# Nanobody variants against a PqqD family protein

The target is a PqqD family protein from Mycobacteriaceae.

Target sequence: MASMLGSQVVHETIDGETVLINLATGSYYSLEGTAADLWSRLLAGEATADTAATLAAEHNGDAAAIEGTIAAFHQHLFEHGLIIAAPVPMPVSDSADLGTFQAPELHVYTDLREHLLADPVHDVDRETGWPAVAPER

Starting nanobody, numbered sequentially along the chain: EVKLVESGGGLVQPGGSLRLSCAASGSSPRFILMGWYRQTPGKQRDLVADILLGGVTNYGDSVKGRFTISRDNTKNTVYLQMNSLKPEDTAVYYCYGMSIRGKTYWGQGTQVTVSS

In silico complex, binder last:
């Protein structure tokens, strides 16, 4: 419980957005809204069942359906090496009623440096590969 | 509108120091990676240094040990402390940042000149 983080994972949350970087793979991830909240609760050591009960009350959803959704999210974190323990598998609900609870999403970006090089700024000077130095930019 | 604004460039004697700053506008996204590239006329751009949101740094070989990169995540600002400057450090220094959504932004550049 003290550390769920993968050994080479760094993270930071600012203004409700969380970034995670797996330094071993060079991949990075973003979490917002529900996903960022669930991440912070997981790191705080909150039990998944307790988190689900709290969110079910807040969102008028079914606690078991929400618990299953959280477990699936934790599984995705584990598959990317962001946490070190696989979650307990949860039964799939036929009729998941999440109320207003929005399912968390893990946004995945592979190879941070490749992403930087593959998507240059549209105003970059073609000859130099840099923005023009003129002040009107 | 996202803007990166460099400051701190100028003329300095060999062996001197400069501190560059790059501040993102208030409407800018949070950057997962911020850093500096430099370019001399007629040459390809070189990585100077960059720093990840978690504080992990990366330096170009020619500046390692002389330059120090840092960032203030609450101000969305990156700094470059340049010590023991040499004439070959003369270049336009460009700030860059990559958002958490993967889009890259560049500053307009600031001239650094190391000359007697």

All structures and binding effects described here are predicted by computation, not measured.

## Ile32→Met

What happens when Ile32, in the binder's CDR1, becomes methionine?

Result: The variant underperforms in silico. Ile32 rests against the target's Val19, Ile21, Tyr28 and Leu112, whereas the methionine variant cannot be placed reliably. This hydrophobic patch may suit a compact, branched side chain better than a long, flexible one. The starting design remains the template, the best design so far.

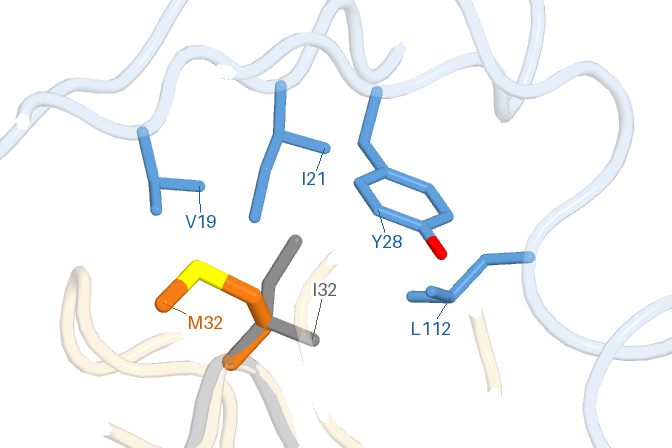
Ile32→Met laid onto the earlier pose near Val19, Ile21, Tyr28 and Leu112, with the old side chain gray, the new one orange and target residues blue. Here and below, any dashes link polar atoms that lie close in one sampled model; some don't hold up in repeat predictions, and the text doesn't count them.

## Thr104→Pro

How does proline compare with threonine at CDR3 position 104?

Result: The substitution is predicted to be tolerated, with no clear gain. Neither residue keeps a consistent contact with the target. The pose shifts and binder Arg30 loses its packing and backbone hydrogen bond with target Glu17, apparently at little cost. The template is unchanged.

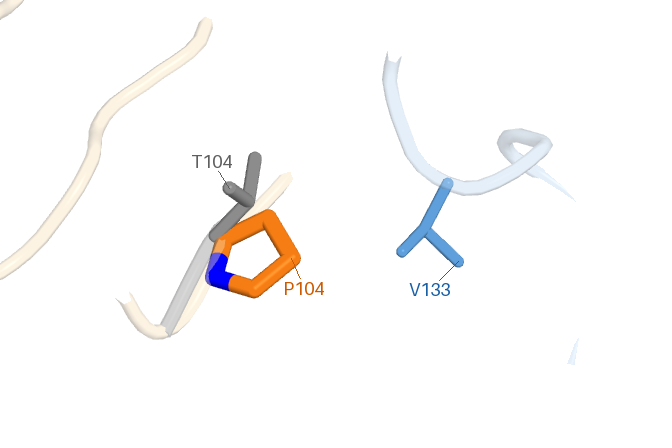
Thr104→Pro near target Val133, with the old binder laid onto the new pose.

## Ser99→Ala/Ile100→Val

What is the effect of making these neighboring CDR3 residues smaller?

Result: The pair is predicted to strengthen binding. Ser99 only grazes target Tyr28, while Ile100 lies against the target's Glu17, Val19 and Ser30. In the shifted pose, Ala99 and Val100 both hydrogen-bond to Tyr28 through their backbones, and Val100 packs against Val19 and Tyr28. Smaller side chains may let the loop approach this target strand more closely, though neither substitution can be credited alone. This variant becomes the template.

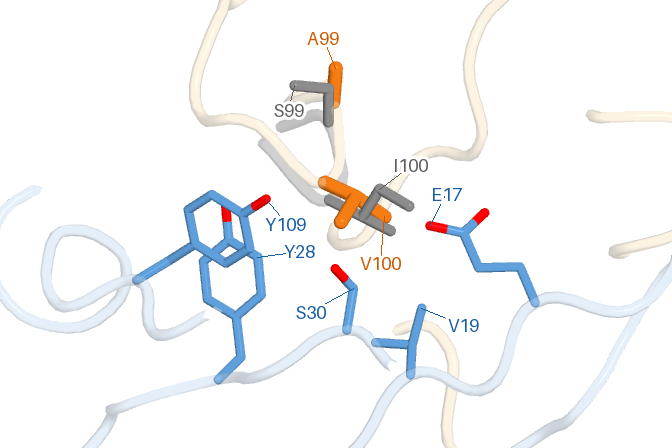
Ser99→Ala/Ile100→Val with target Glu17, Val19, Tyr28, Ser30 and Tyr109.

## Ala99→Thr/Arg101→Asn

How does CDR3 respond to threonine at 99 and asparagine at 101?

Result: The variant comes out behind in the prediction, and its pose is uncertain. In the template, Ala99 makes its backbone bond to target Tyr28, while Arg101 forms salt bridges with target Glu17 and Glu32 and both packs against and hydrogen-bonds to Tyr109. Asparagine lacks arginine's charge and reach, and threonine could crowd the loop. Either might explain the loss, and neither is kept.

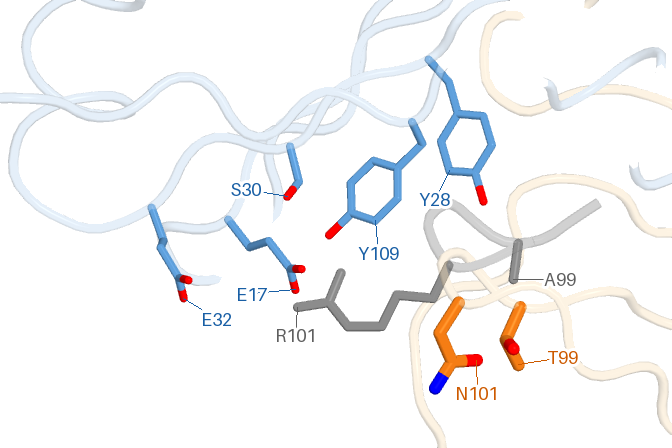
Ala99→Thr/Arg101→Asn with target Glu17, Tyr28, Ser30, Glu32 and Tyr109.

## Arg30→Lys

Does it matter which positively charged residue occupies CDR1 position 30?

Result: The prediction is essentially level. Arg30 leans on target Ile14 and hydrogen-bonds to its backbone. After a shift in pose, Lys30 packs against Ile14 and Glu17 and forms a salt bridge with the latter. One polar interaction seems to substitute for another, and the template retains arginine.

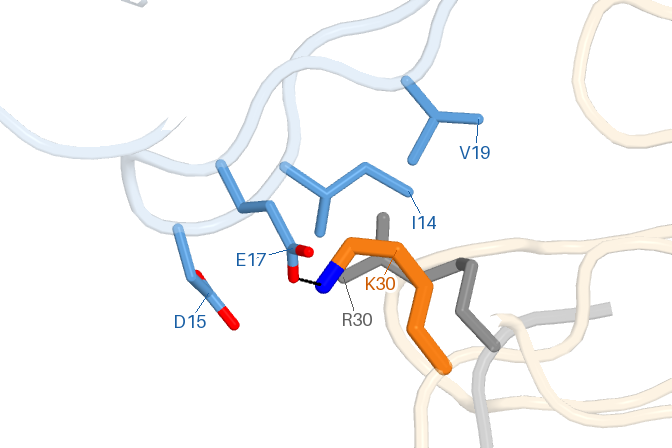
Arg30→Lys with target Ile14, Asp15, Glu17 and Val19.

## Gly54→Tyr/Thr104→Asp

What follows from an aromatic ring in CDR2 combined with a negative charge in CDR3?

Result: This is a predicted loss. Gly54 just brushes target Val10, and Thr104 just brushes target His115. The variant has no dependable pose, so its contacts cannot be read. Tyrosine's bulk is a plausible cause, but aspartate may contribute. The template stays.

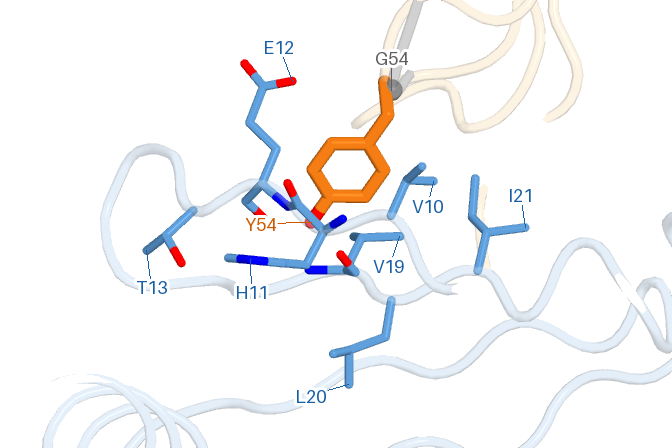
Gly54→Tyr laid onto the earlier pose, near target Val10 to Thr13 and Val19 to Ile21.

## Thr104→Val

What if the hydroxyl of Thr104 in CDR3 is exchanged for a methyl group?

Result: The variant performs about the same in silico. Although the pose moves, valine makes only glancing contact with target His115, as threonine does. Together with the proline variant, this suggests that position 104 contributes little. Threonine stays.

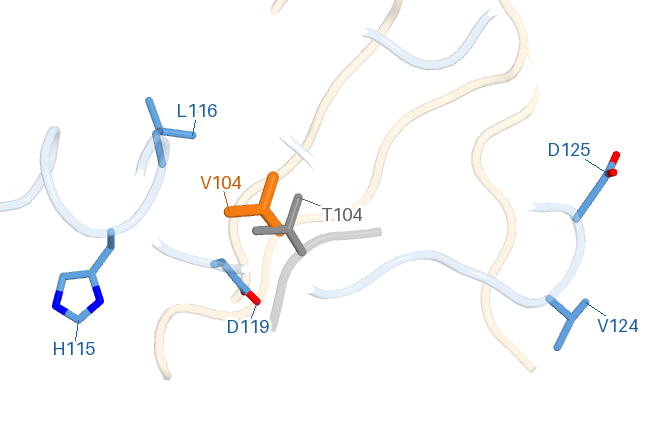
Thr104→Val with target His115, Leu116, Asp119, Val124 and Asp125.

## Leu33→Trp/Tyr105→Thr

How does the binder fare with a larger residue in CDR1 and a smaller one in CDR3?

Result: The combination is predicted to be damaging. In the template, Leu33 sits against target His115, and Tyr105 has no lasting target contact. No trustworthy pose emerges for the variant. Tryptophan may be too large beside the target helix, or losing the tyrosine may unsettle CDR3. Both substitutions are dropped.

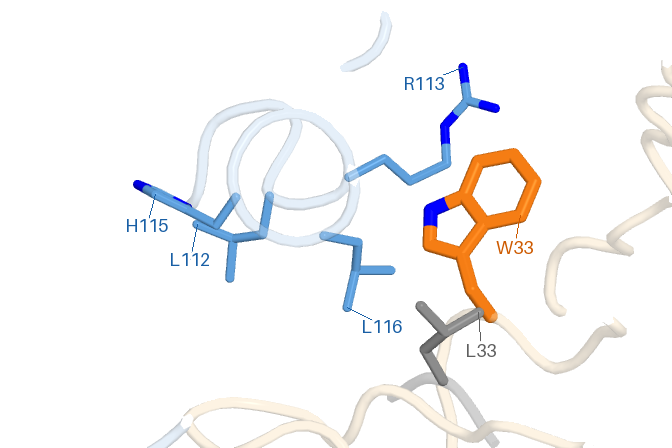
Leu33→Trp with target Leu112, Arg113, His115 and Leu116.

## Ile32→Val/Met98→His

What comes of shortening CDR1 position 32 while placing histidine at CDR3 position 98?

Result: The variant outperforms the template in silico. Val32 preserves isoleucine's packing against target Ile21 and Tyr28. Met98 lies against target Leu112 and His115, whereas His98 keeps the Leu112 contact and hydrogen-bonds to Asp111. Histidine plausibly suits a spot where an acidic residue borders a hydrophobic one.

As the pose shifts, binder Leu33 reaches target Leu112, and binder Asp50 hydrogen-bonds to His115. Binder Arg30 trades its bond to the target's Ile14 backbone for a salt bridge with Asp15. The gain belongs to the pair, and both enter the template.

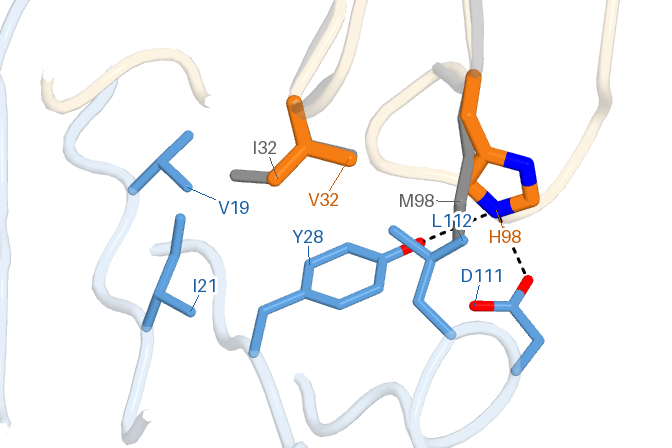
Ile32→Val/Met98→His with target Val19, Ile21, Tyr28, Asp111 and Leu112, the old binder laid onto the new pose.

## Asp50→Tyr/Val100→Ser

What do tyrosine at CDR2 position 50 and serine at CDR3 position 100 do together?

Result: They are predicted to weaken binding sharply. Asp50 hydrogen-bonds to target His115 and Val100 packs against target Tyr109, but neither replacement holds a stable contact, and the binder adopts a different pose. Removing a polar and a hydrophobic anchor at once may explain the size of the loss. The template is unchanged.

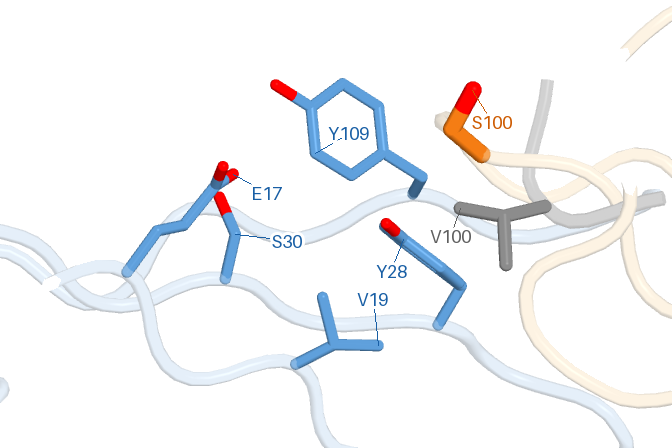
Val100→Ser with target Glu17, Val19, Tyr28, Ser30 and Tyr109.

## Asn58→Arg/Val100→Ala

How does arginine at CDR2 position 58 combine with alanine at CDR3 position 100?

Result: The variant comes out far behind in the prediction. Asn58 scarcely meets target His115, while Arg58 hydrogen-bonds to it and packs against it and Pro120. Ala100 still touches target Tyr109, as valine does. However, the pose shifts, separating binder Arg30 from target Asp15 and binder Asn73 from target Ile14. Arginine may displace the binder, or alanine may fill its space poorly. Neither is carried forward.

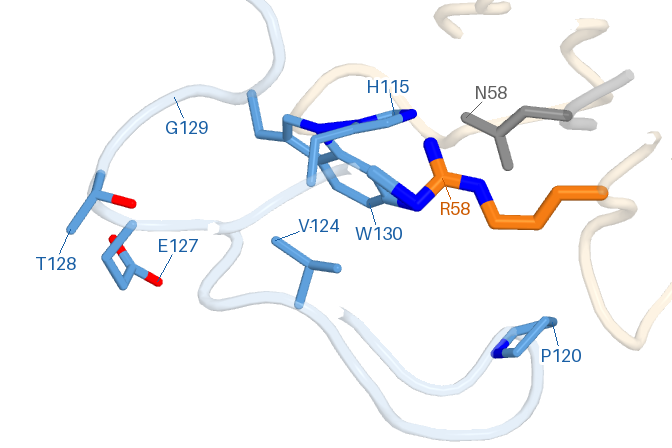
Asn58→Arg with target His115, Pro120, Val124 and Glu127 to Trp130.

## Gly54→Ala

What does adding a methyl group at CDR2 position 54 do?

Result: It is predicted to be advantageous. Glycine only skims target Glu12, whereas alanine settles against the target's Val10 and His11. With the accompanying shift, binder Tyr37 meets target Trp130, and binder Asn73 loses its hydrogen bond to Glu12. The methyl probably fills a small gap against the strand and may also stiffen the loop. Ala54 joins the template.

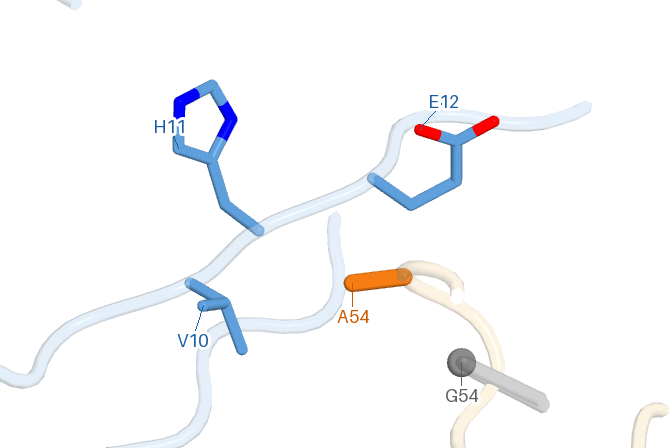
Gly54→Ala with target Val10, His11 and Glu12.

## Asp50→Ser

How does serine compare with aspartate at CDR2 position 50?

Result: Serine underperforms in silico. The hydrogen bond from Asp50 to target His115 gives way to a marginal contact. Serine is shorter and uncharged, so it is probably a poorer partner for the histidine ring. Aspartate stays.

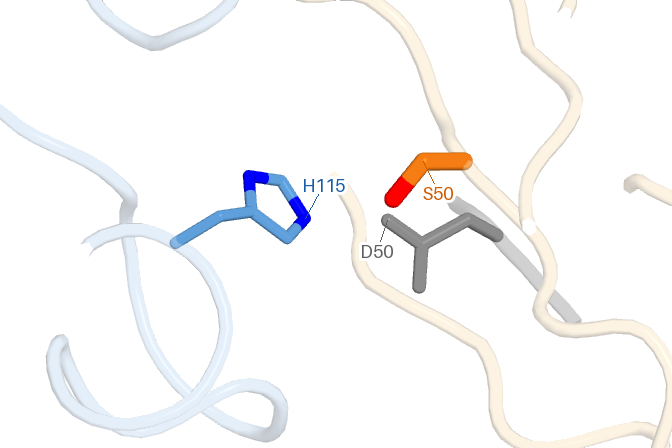
Asp50→Ser with target His115.

## Ala54→Tyr

What happens with tyrosine at CDR2 position 54 as the sole substitution?

Result: The predicted loss is large. Tyr54 keeps alanine's contacts with target Val10 and His11, adds packing against Glu12 and Ile21, and hydrogen-bonds to the backbones of Glu12 and Val19. Yet the pose moves. Binder Asn58 gains target His115, but the binder's Arg30, Leu53 and Val56 lose the target's Asp15, Glu12 and Val10, respectively. The ring seems to make its own contacts at the expense of its neighbors' fit, and the template keeps alanine.

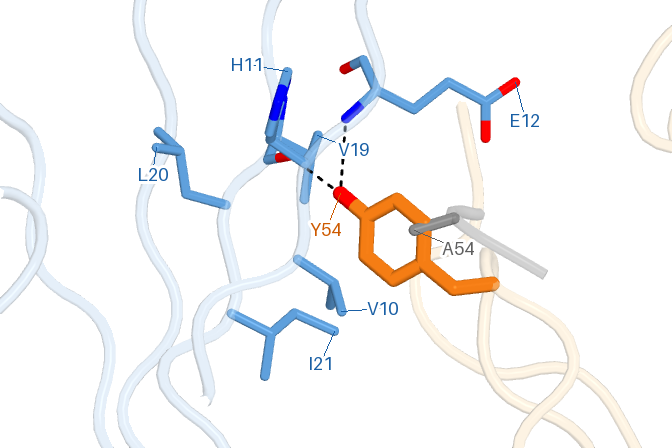
Ala54→Tyr with target Val10 to Glu12 and Val19 to Ile21.

## Leu53→Ile

Does the branching of the side chain at CDR2 position 53 matter?

Result: Isoleucine comes out ahead in the prediction. Both isomers pack against target Glu12 and Val19. The pose adjusts, and binder Val100 regains its backbone hydrogen bond to target Tyr28. Meanwhile, the binder's Arg30, Tyr37 and Arg101 lose contacts with the target's Asp15, Trp130 and Tyr109, respectively. Isoleucine may seat the loops better, though the contacts do not clearly explain the gain. This variant becomes the template.

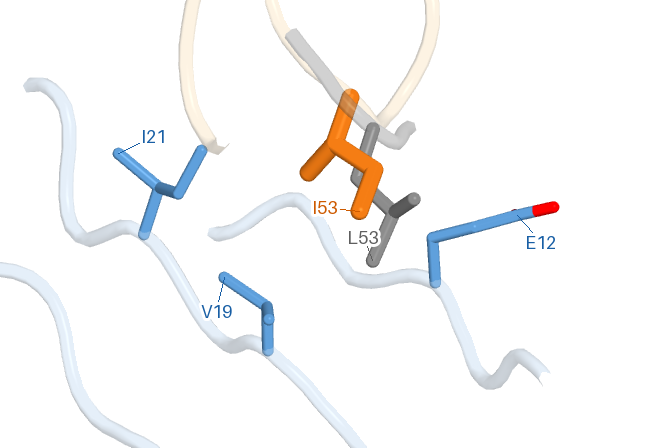
Leu53→Ile with target Glu12, Val19 and Ile21.

## Ala54→Lys/Tyr59→Phe

How does CDR2 respond to a positive charge at 54 and the removal of a hydroxyl at 59?

Result: The pair is predicted to be strongly damaging. Lys54 retains target Val10 and forms a salt bridge with Glu12, but gives up alanine's contact with His11. Phe59 lacks tyrosine's faint contact with target Pro120. Binder Val56 loses target Val10, while binder Arg101 regains Tyr109. Crowding at 54 would match the tyrosine result, although Phe59 may share the blame. Neither substitution is kept.

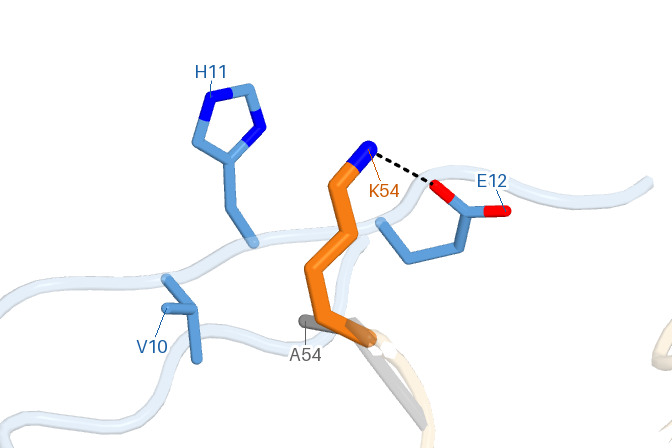
Ala54→Lys with target Val10, His11 and Glu12.

## Leu33→Gln

What is the effect of a polar amide at CDR1 position 33?

Result: The substitution is predicted to weaken binding. Leu33 nestles among the target's Leu112, His115 and Trp130, while glutamine retains only Leu112. The shifted binder also loses the bond between its Asp50 and target His115. Contacts from binder Tyr37 and Arg45 to target Trp130, and a salt bridge from binder Arg101 to target Glu32, do not compensate. This site appears to favor a nonpolar side chain, and leucine stays.

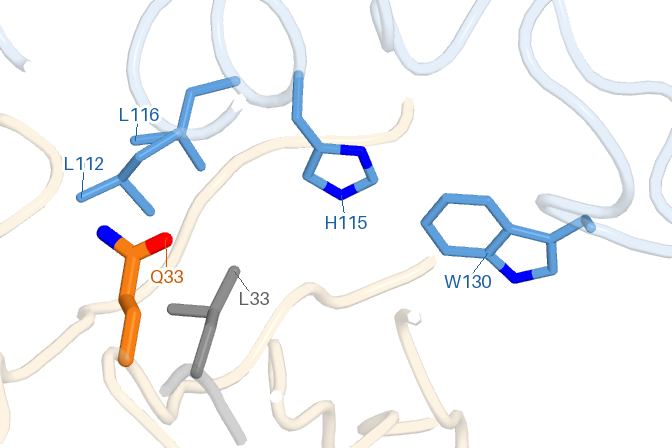
Leu33→Gln with target Leu112, His115, Leu116 and Trp130.

## Ala54→Gly

What does glycine at CDR2 position 54 do now that its neighbor is Ile53?

Result: The variant comes out behind in the prediction. Alanine's packing against target Val10 and His11 fades to a light touch, the pose shifts, and binder Val56 loses Val10. This supports the idea that the methyl helps seat CDR2. Ala54 is retained.

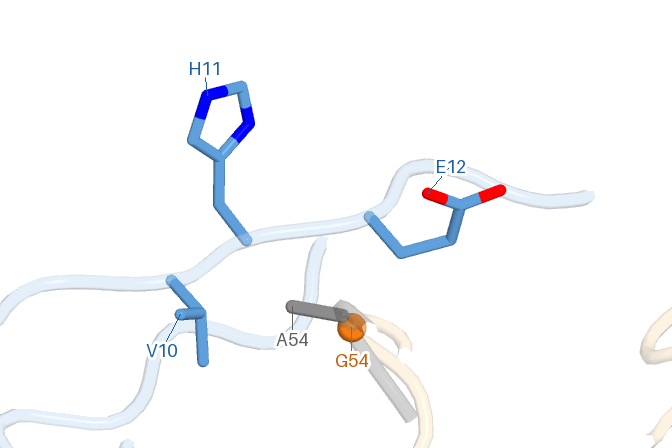
Ala54→Gly with target Val10, His11 and Glu12.

## The final design

The best design overall carries Ile32→Val/Leu53→Ile/Gly54→Ala/Met98→His/Ser99→Ala/Ile100→Val. It far outperforms the starting nanobody in silico, and its interface is predicted with confidence.

Final sequence: EVKLVESGGGLVQPGGSLRLSCAASGSSPRFVLMGWYRQTPGKQRDLVADILIAGVTNYGDSVKGRFTISRDNTKNTVYLQMNSLKPEDTAVYYCYGHAVRGKTYWGQGTQVTVSS

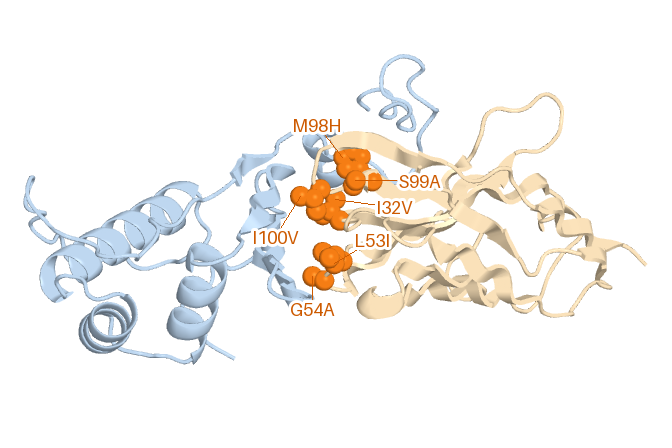
The whole final complex, with the target pale blue, the binder pale orange and the side chains that differ from the start shown as orange spheres.

## What this target wants from a binder

Along the target's strands, the predictions favor compact nonpolar side chains. The binder's Val32 covers target Ile21 and Tyr28 and reaches the helical Leu112, Leu52 meets Ile21 and Leu116, and Ile53 lies against Glu12 and Val19. Alanine at binder position 54 fits target Val10 and His11 better than glycine or tyrosine, with binder Val56 alongside. Binder Ala99 and Val100, favored as a pair, bring the CDR3 backbone within hydrogen-bonding reach of target Tyr28.

Around the target's helix, the predictions favor leucine at binder position 33 against Leu112, His115 and Trp130, and aspartate at 50 to bond with His115. Binder His98, introduced together with Val32, supplies a polar partner for target Asp111. Either arginine or lysine serves at binder position 30 near target Glu17, while position 104 accepts threonine, valine or proline.

The predictions disfavor methionine at binder position 32, glutamine at 33, serine at 50 and bulk at 54. Shrinking Val100, enlarging Leu33 and replacing Arg101 also warrant caution, though each is tested only alongside another substitution. Above all, the predictions favor side chains that preserve their neighbors' fit, since new hydrogen bonds or salt bridges also appear in some of the poorest variants.